# Shaping an antibody against a Fusarium exonuclease-domain protein

An arginine in a target loop sits between acidic side chains from both chains of the starting antibody Fv. The target is a 3'-5' exonuclease domain-containing protein from Fusarium, possibly only part of it. All structures and binding effects here are computed, not measured.

Target: MISSLTVLKDFIDSIPADATLYLDLEGKSLGRNGTLTIVTILVHPIKVTRLIDVQTLGSAAFTTPGTNGKTIKAILEDPQISKCL

Starting Fv: VH: EVQLLESGGGLVQPGGSLRLTCATSGFTSNFYLLSWVRQAPGKGLEWVSSYKHLMLSIYYADSVKGRFTISRDNSKSTLSLHMNSLRAEDSALYFCAKAVSVSGLYFTIDSWGQGTLVTVSS VL: DIQMTQSPSTLSASVGDRVTITCRASQSISSYLAWYQQKPGKAPKLLIYTASNLESGVPSRFSGSGSGTEFTLTISSLQPDDFATYYCQHYYRPPYTFGQGTKVEIK

Predicted starting complex, target first:
């Protein structure tokens, strides 16, 4: 579980440029009215799975840059990075 | 129940400025997208701008980039659209809309305000 | 940017008719398309999300289909309440563009 910005930055830096990401969004009563608390990312082909603690980190889970200036927001919104739900 | 109430429309001269405000209430999710969508009289719907909560992503239509600024104040439960350098083609009914996550990172509008009218005329 | 083209722009029909409205995307949007109904002086109302899912409270005579670039909204038996303007919108990636609308009028 990634609940600190230091660990989050290390995870961001570990994602290869040509990765495919498998995403799962989890939360309390999740749906149209639910609260998002966890984003699970499986990084292919390196087969690394990480749980990002959105409940603890809030918006910082998405906006915190890694060493190269990349954020989870930028990775999730980049059309050149393949994503599967 | 989700409620969206727009205000701040009016008559303004070309080159002028307006600030639209949408009072938001009844949100039960922390993962949503708020949008401004406009409709010129007798014309179709045109997407203007969106704000994605949590991710803090902001997007603008090309026709308004550099002139309009969207902002969200969570403590006051308001969405704002600052409009500068207004033109005749910006005249429209401006809707505030809330989109919900229906599939992961994809959002569809399920709630609309009633709109606030902006008229840009000499 | 992804352009959405609706056809027809205007459609005249009688109560009881089967009505089909088409929406074409300039690039694949997978299934991330919504249909809205709007009556004069009113805000739009969501009918269909993710191409084919009926929104709660929408009559079952409404249905949607399609994926990729071609999508349809069908009203199986047109009712008086269905005379309105219909819009598609994609939500695949910004800009989240609408089709230009289809006005369904009484014949």
């Amino acid at each position: 579980m990634i609940s600190s910005l230091t660990v989050l930055k290390d995870f961001i830096d570990s994602i290869p440029a040509d990765a495919t990401l498998y995403l799962d969004l989890e939360g309390k009563s999740l749906g149209r009215n639910g609260t998002l608390t966890i984003v699970t990312i499986l990084v292919h082909p390196i087969k690394v799975t990480r749980l990002i603690d959105v409940q603890t980190l809030g918006s910082a889970a998405f906006t915190t840059p890694g060493t190269n200036g990349k954020t989870i927001k930028a990775i999730l919104e980049d059309p050149q990075i393949s994503k599967c739900l | 129940e989700v409620q969206l109430l727009e205000s701040g429309g009016g008559l303004v001269q070309p080159g002028g400025s307006l600030r639209l405000t949408c009072a938001t209430s009844g949100f039960t999710s922390n993962f949503y997208l708020l949008s401004w969508v406009r409709q010129a009289p007798g014309k179709g719907l045109e997407w203007v701008s969106s704000y994605k909560h949590l991710m803090l992503s902001i997007y603008y239509a090309d026709s308004v980039k550099g002139r309009f600024t969207i902002s969200r104040d969570n403590s006051k439960s308001t969405l704002s659209l600052h409009m500068n350098s207004l033109r005749a083609e910006d005249s429209a009914l401006y809707f505030c809309a809330k989109a919900v996550s229906v599939s992961g990172l994809y959002f569809t509008i399920d709630s609309w305000g009633q709109g606030t009218l902006v008229t840009v005329s000499s | 940017d992804i352009q959405m083209t609706q056809s027809p722009s205007t459609l005249s029909a009688s109560v009881g008719d089967r009505v089909t409205i088409t929406c074409r995307a300039s690039q694949s949007i997978s299934s991330y398309l919504a249909w809205y109904q709007q009556k004069p002086g009113k805000a739009p109302k969501l009918l269909i999300y993710t191409a084919s899912n009926l929104e709660s409270g929408v009559p079952s005579r409404f249905s949607g289909s399609g994926s990729g670039t071609e999508f349809t909204l069908t009203i199986s038996s047109l009712q008086p309440d269905d005379f309105a303007t219909y819009y598609c919108q994609h939500y695949y990636r910004p800009p989240y563009t609408f089709g230009q609308g289809t006005k369904v009028e009484i014949k």

H: and L: mark the heavy and light chains, each numbered sequentially; unprefixed residues belong to the target. The arginine is R32, paired with H:D110 and L:E55. Each variant is built on and compared with the incumbent, the best design so far.

## The loop around R32

Q: H:N30 touches T35 and L36 and hydrogen-bonds to the L36 backbone. Does H:N30L improve binding?

A: No, predicted binding is worse. Leucine keeps only T35, and L:Y49 loses R32. A nonpolar side chain cannot replace the asparagine's hydrogen bond, which probably explains the drop.

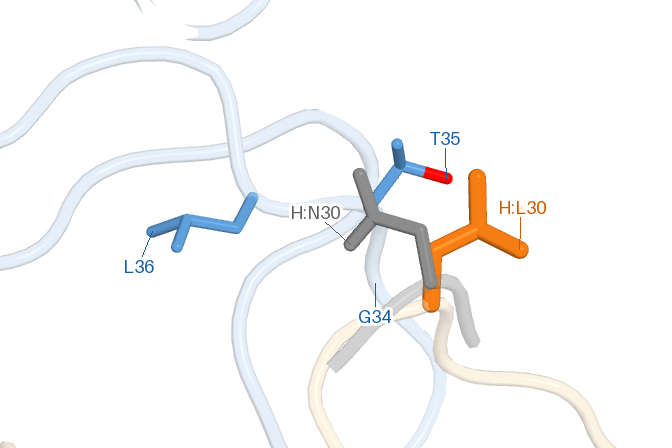
H:N30L beside G34, T35 and L36, with the old side chain gray, the new one orange and target residues blue. Dashes in these pictures mark polar contacts in a single prediction; the text follows the consensus of the predictions, so the two can differ.

Q: Framework residue L:Y49 rests against R32. What is the binding outcome of L:Y49F?

A: No meaningful shift is predicted, and the incumbent stays. Phenylalanine keeps the contact, suggesting the hydroxyl adds little.

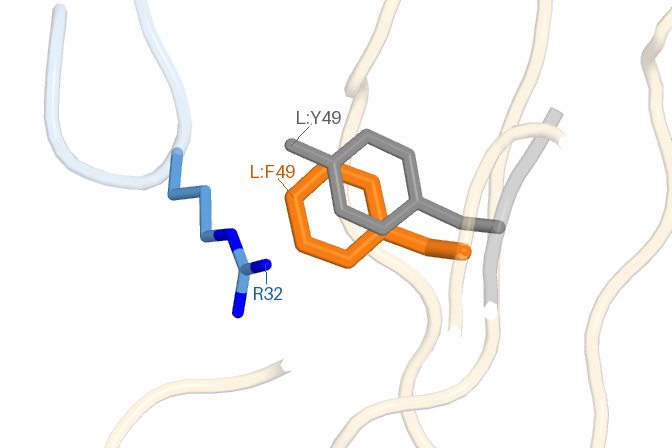
L:Y49F beside R32.

Q: H:S29 touches N33 and hydrogen-bonds to the G34 backbone, while H:S101 grazes R32. Is binding lost with H:S29G+H:S101Q?

A: No, a gain is predicted, making this the incumbent. Glycine only brushes the loop, but H:N30 gains a backbone hydrogen bond with G34. Glutamine reaches L30 and bonds to the G31 backbone. Either added flexibility or longer reach could help.

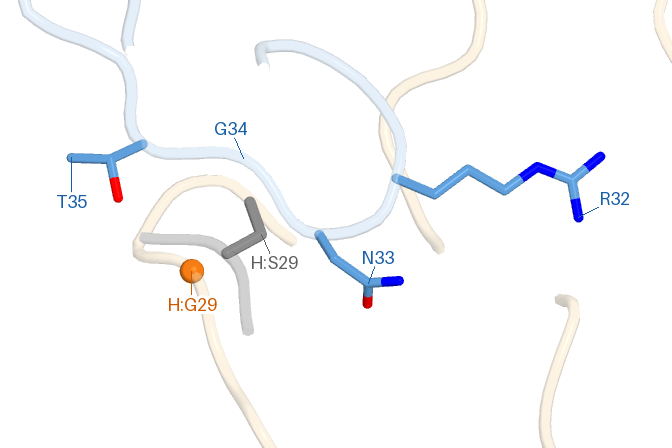
H:S29G beside R32, N33, G34 and T35.

## The helical face and neighboring loop

Q: H:L56 lies against S59 and T63, and H:Q101 engages L30 and G31. What is the verdict on H:L56G+H:Q101S?

A: Unfavorable: much weaker predicted binding. Both small replacements merely skim the target, and H:L54 loses its backbone hydrogen bond to S59. Thinning both patches at once is the likely cost.

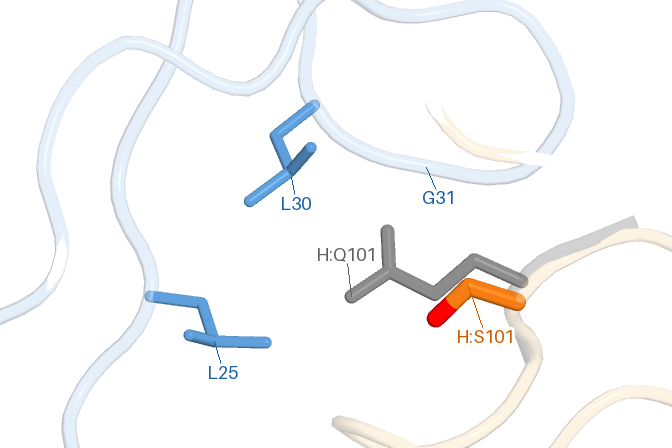
H:Q101S near L25, L30 and G31.

Q: H:G29 brushes the loop, H:L54 nestles among L36, V54, G58 and F62, and H:V100 touches R32. Does the antibody attach better after H:G29T+H:L54I+H:V100L?

A: No, it is predicted to attach less well. Threonine bonds to G34, but H:N30 loses its bond there and H:Q101 lets go of the loop. Isoleucine misses L36; the new leucine keeps R32. Branching next to the backbone may fit poorly at H:29 or H:54, though neither mutation is isolated.

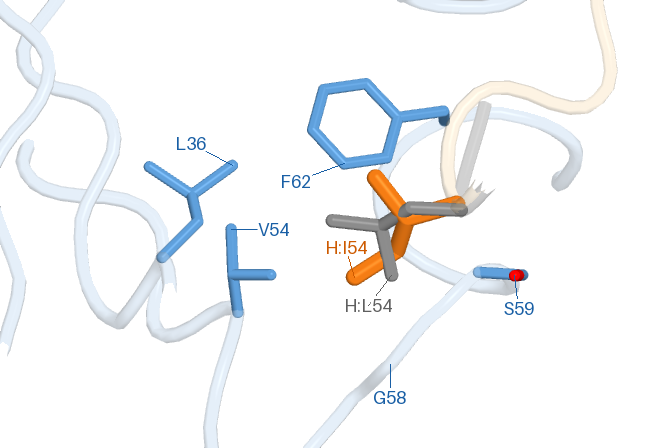
H:L54I among L36, V54, G58, S59 and F62.

Q: H:T28 now only grazes N33 and T35. Does H:T28S improve binding?

A: No, predicted binding stays about the same, and the incumbent stands. Serine still grazes N33, so the methyl group seems dispensable.

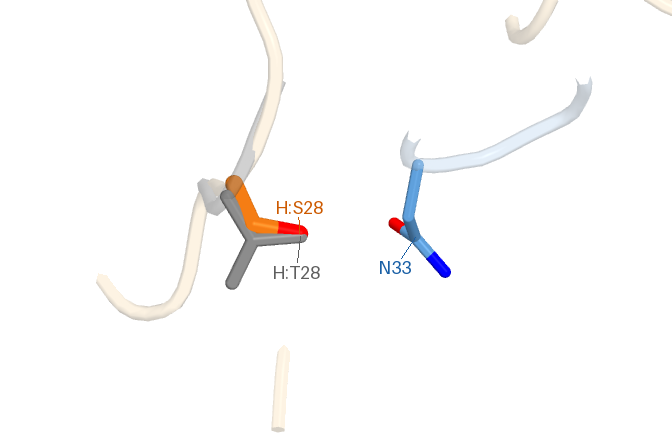
H:T28S beside N33.

Q: H:K52 forms a salt bridge with E77, and H:Y106 leans on L85. What is the outcome of H:K52F+H:Y106H?

A: A predicted reduction. Neither replacement holds a steady contact, while H:L54 loses G58 and H:Q101 loses L30. The contacts do not reveal which mutation is responsible.

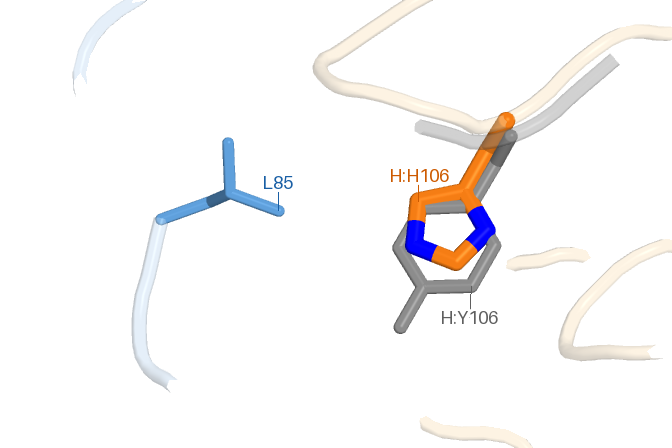
H:Y106H near L85.

## The strands flanking the loop

Q: H:T28 grazes N33 and T35, H:K52 pairs with E77, and H:Q101 engages L30 and G31. Is binding lost with H:T28S+H:K52N+H:Q101W?

A: No, it is predicted to rise, and all three mutations enter the incumbent. Tryptophan spreads across L25, E26, G27, G34, T35 and L36. Serine hydrogen-bonds to N33, and H:F31 gains a backbone bond with G34, while the E77 salt bridge and the H:Y106 contact disappear. The broad ring plausibly suits a surface where glycines leave room, but its contribution is not isolated.

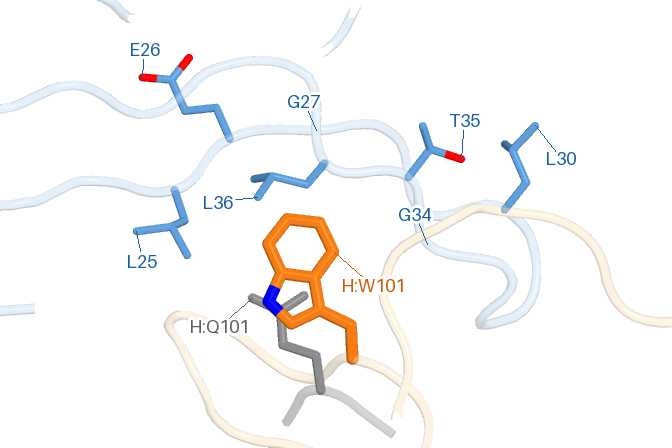
H:Q101W beside L25, E26, G27, L30, G34, T35 and L36.

Q: H:F31 touches L25 and L36 and shares a backbone hydrogen bond with G34. What is the verdict on H:F31W?

A: Unfavorable: weaker predicted binding. Tryptophan keeps both leucines but loses the G34 bond, and neighboring contacts shift. The larger ring probably nudges the backbone out of position.

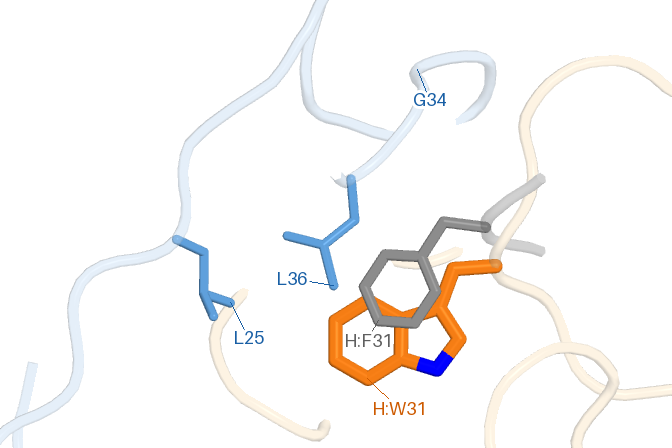
H:F31W beside L25, G34 and L36.

Q: H:G29 brushes the loop, H:L56 meets S59 and T63, and H:W101 covers the strands. Does the antibody attach better after H:G29S+H:L56E+H:W101S?

A: No, it is predicted to attach far less well. H:S29 takes up a G34 bond as H:N30 loses one. Glutamate keeps the helix contacts and bonds to S59, but H:S101 only skims R32. Losing the ring's coverage is the likeliest cause.

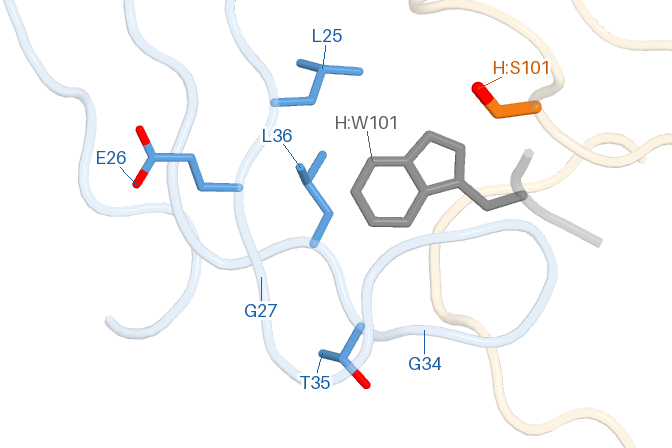
H:W101S near L25, E26, G27, G34, T35 and L36.

## The pocket by F62

Q: H:L54 sits against L36, G58 and F62, its backbone bonded to S59; H:Y106 has no steady contact. Does H:L54Y+H:Y106F improve binding?

A: No, predicted binding is far worse. Phenylalanine reaches L85 and tyrosine bonds to the V54 backbone, but both H:54 and H:L56 lose S59. The tyrosine may be too long for this pocket.

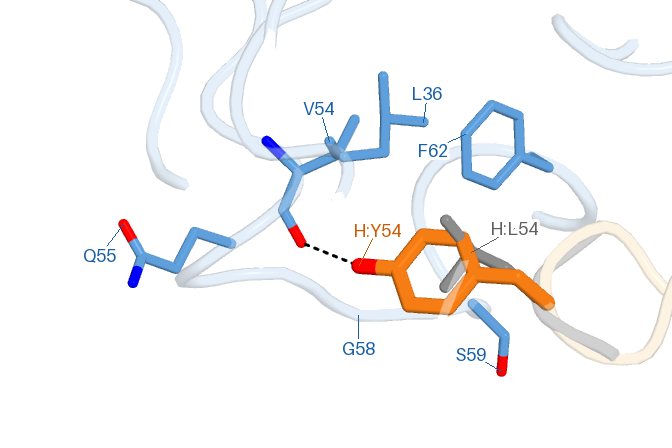
H:L54Y among L36, V54, Q55, G58, S59 and F62.

Q: H:L54 occupies that same pocket, and H:T108 has no lasting contact. What is the outcome of H:L54Y+H:T108D?

A: A large predicted reduction. Aspartate finds no partner, and tyrosine again trades S59 for the V54 backbone. The same drop with a different companion mutation points to H:L54Y.

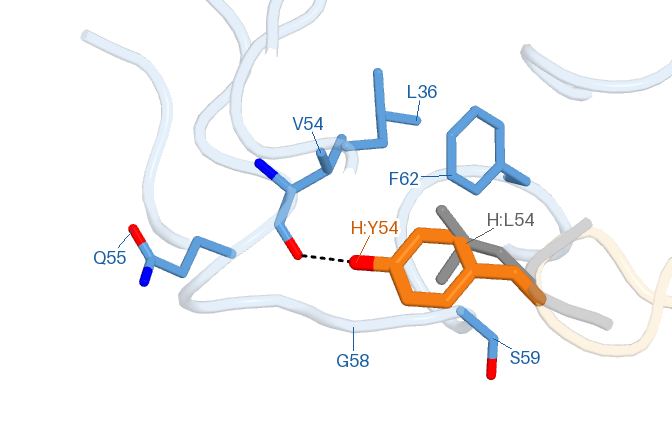
H:L54Y, from the variant with H:T108D, among L36, V54, Q55, G58, S59 and F62.

Q: H:L56 touches S59 and T63, while H:Y106 has no steady partner. Is binding lost with H:L56E+H:Y106K?

A: No, it is predicted to be preserved, and the incumbent stays. Glutamate keeps both contacts and adds a backbone bond to K73; lysine makes no steady contact. H:56 seems to need reach more than hydrophobicity, which further implicates H:W101S in the earlier drop.

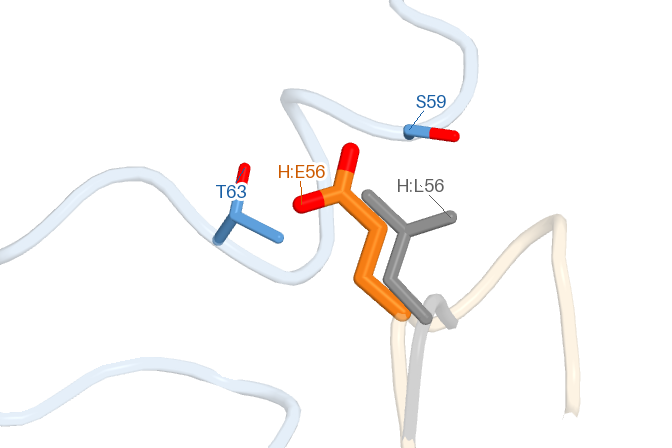
H:L56E beside S59 and T63.

## Around L25 and L36

Q: H:S28 bonds to N33, H:W101 covers the strands, and H:T108 has no steady contact. What is the verdict on H:S28Q+H:W101L+H:T108Q?

A: Unfavorable: weaker predicted binding. H:Q28 touches N33 without bonding, H:Q108 grazes R32, and leucine reaches only L30 and G31. H:F31 also loses its G34 bond. A smaller hydrophobic group probably cannot replace the flat ring, though the other mutations may contribute.

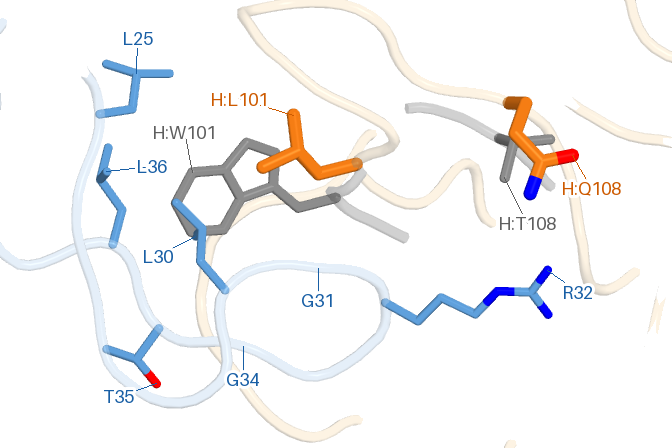
H:W101L+H:T108Q near L25, L30, G31, R32, G34, T35 and L36.

Q: H:G104 makes only glancing contact with L25. Does the antibody attach better after H:G104K?

A: Yes, it is predicted to attach better and becomes the incumbent. Lysine lies against L85 and hydrogen-bonds to its backbone, while H:W101 gains L30 and a backbone bond with G31. A long side chain with a charged tip likely suits this spot. L85 ends the sequence shown, so the contact could differ in a longer protein.

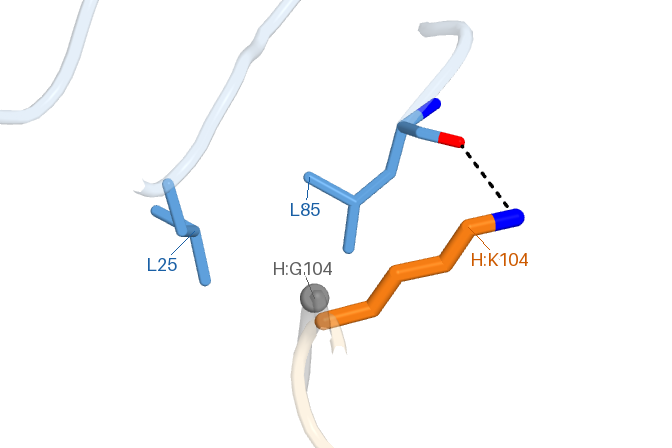
H:G104K near L25 and L85.

Q: H:F31 touches L36 and bonds to G34 through its backbone, while H:S57 hydrogen-bonds to E77. Does H:F31Q+H:S57R improve binding?

A: No, predicted binding is far worse, and the complex is too uncertain to assign contacts. Losing the aromatic ring or crowding E77 could be responsible.

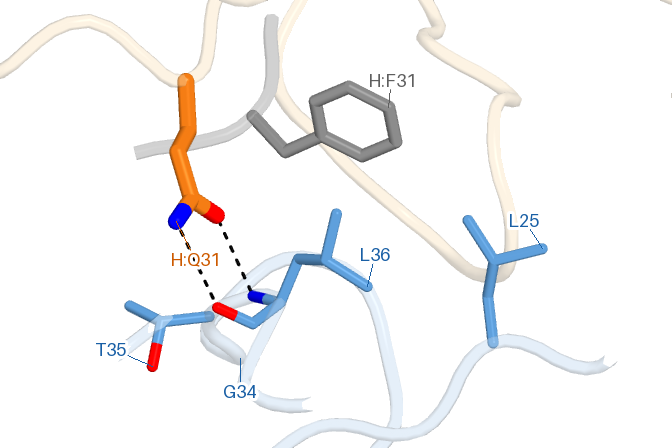
H:F31Q near L25, G34, T35 and L36.

## The whole interface

The best design carries H:T28S+H:S29G+H:K52N+H:S101W+H:G104K relative to the start. Its predicted binding is far better, and its interface is modelled with confidence.

Final Fv: VH: EVQLLESGGGLVQPGGSLRLTCATSGFSGNFYLLSWVRQAPGKGLEWVSSYNHLMLSIYYADSVKGRFTISRDNSKSTLSLHMNSLRAEDSALYFCAKAVWVSKLYFTIDSWGQGTLVTVSS VL: DIQMTQSPSTLSASVGDRVTITCRASQSISSYLAWYQQKPGKAPKLLIYTASNLESGVPSRFSGSGSGTEFTLTISSLQPDDFATYYCQHYYRPPYTFGQGTKVEIK

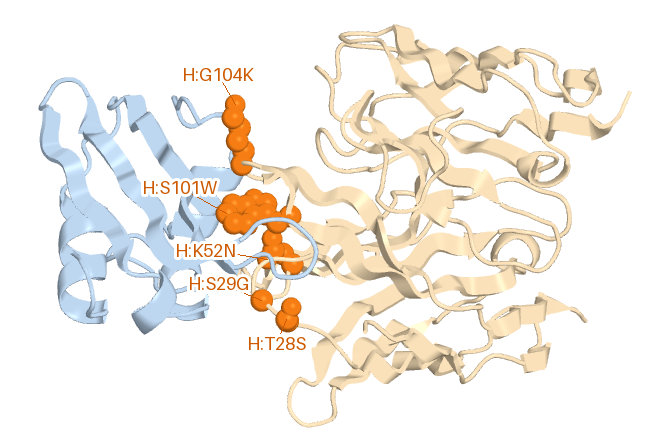
The final complex, with the target pale blue, the binder pale orange and side chains that differ from the start as orange spheres.

Along the loop and strands, the predictions favor hydrogen bonds to the target's backbone and broad aromatic coverage: asparagine at H:30, phenylalanine at H:31 and tryptophan at H:101, with small residues at H:28 and H:29. At H:104 they favor lysine reaching L85, the only gain traced to a single mutation.

On the helical face they favor leucine at H:54 and a side chain long enough to meet S59 and T63 at H:56. The best design also keeps H:M55 and H:L105 against L76, H:S57 and H:Y59 bonded to E77, and the R32 salt bridges, though none is tested alone. The H:52 salt bridge appears dispensable.

The predictions argue against leucine at H:30, extra bulk at H:31 or H:54, shrinking H:101, and combinations that put glycine at H:56 or pair H:F31Q with H:S57R.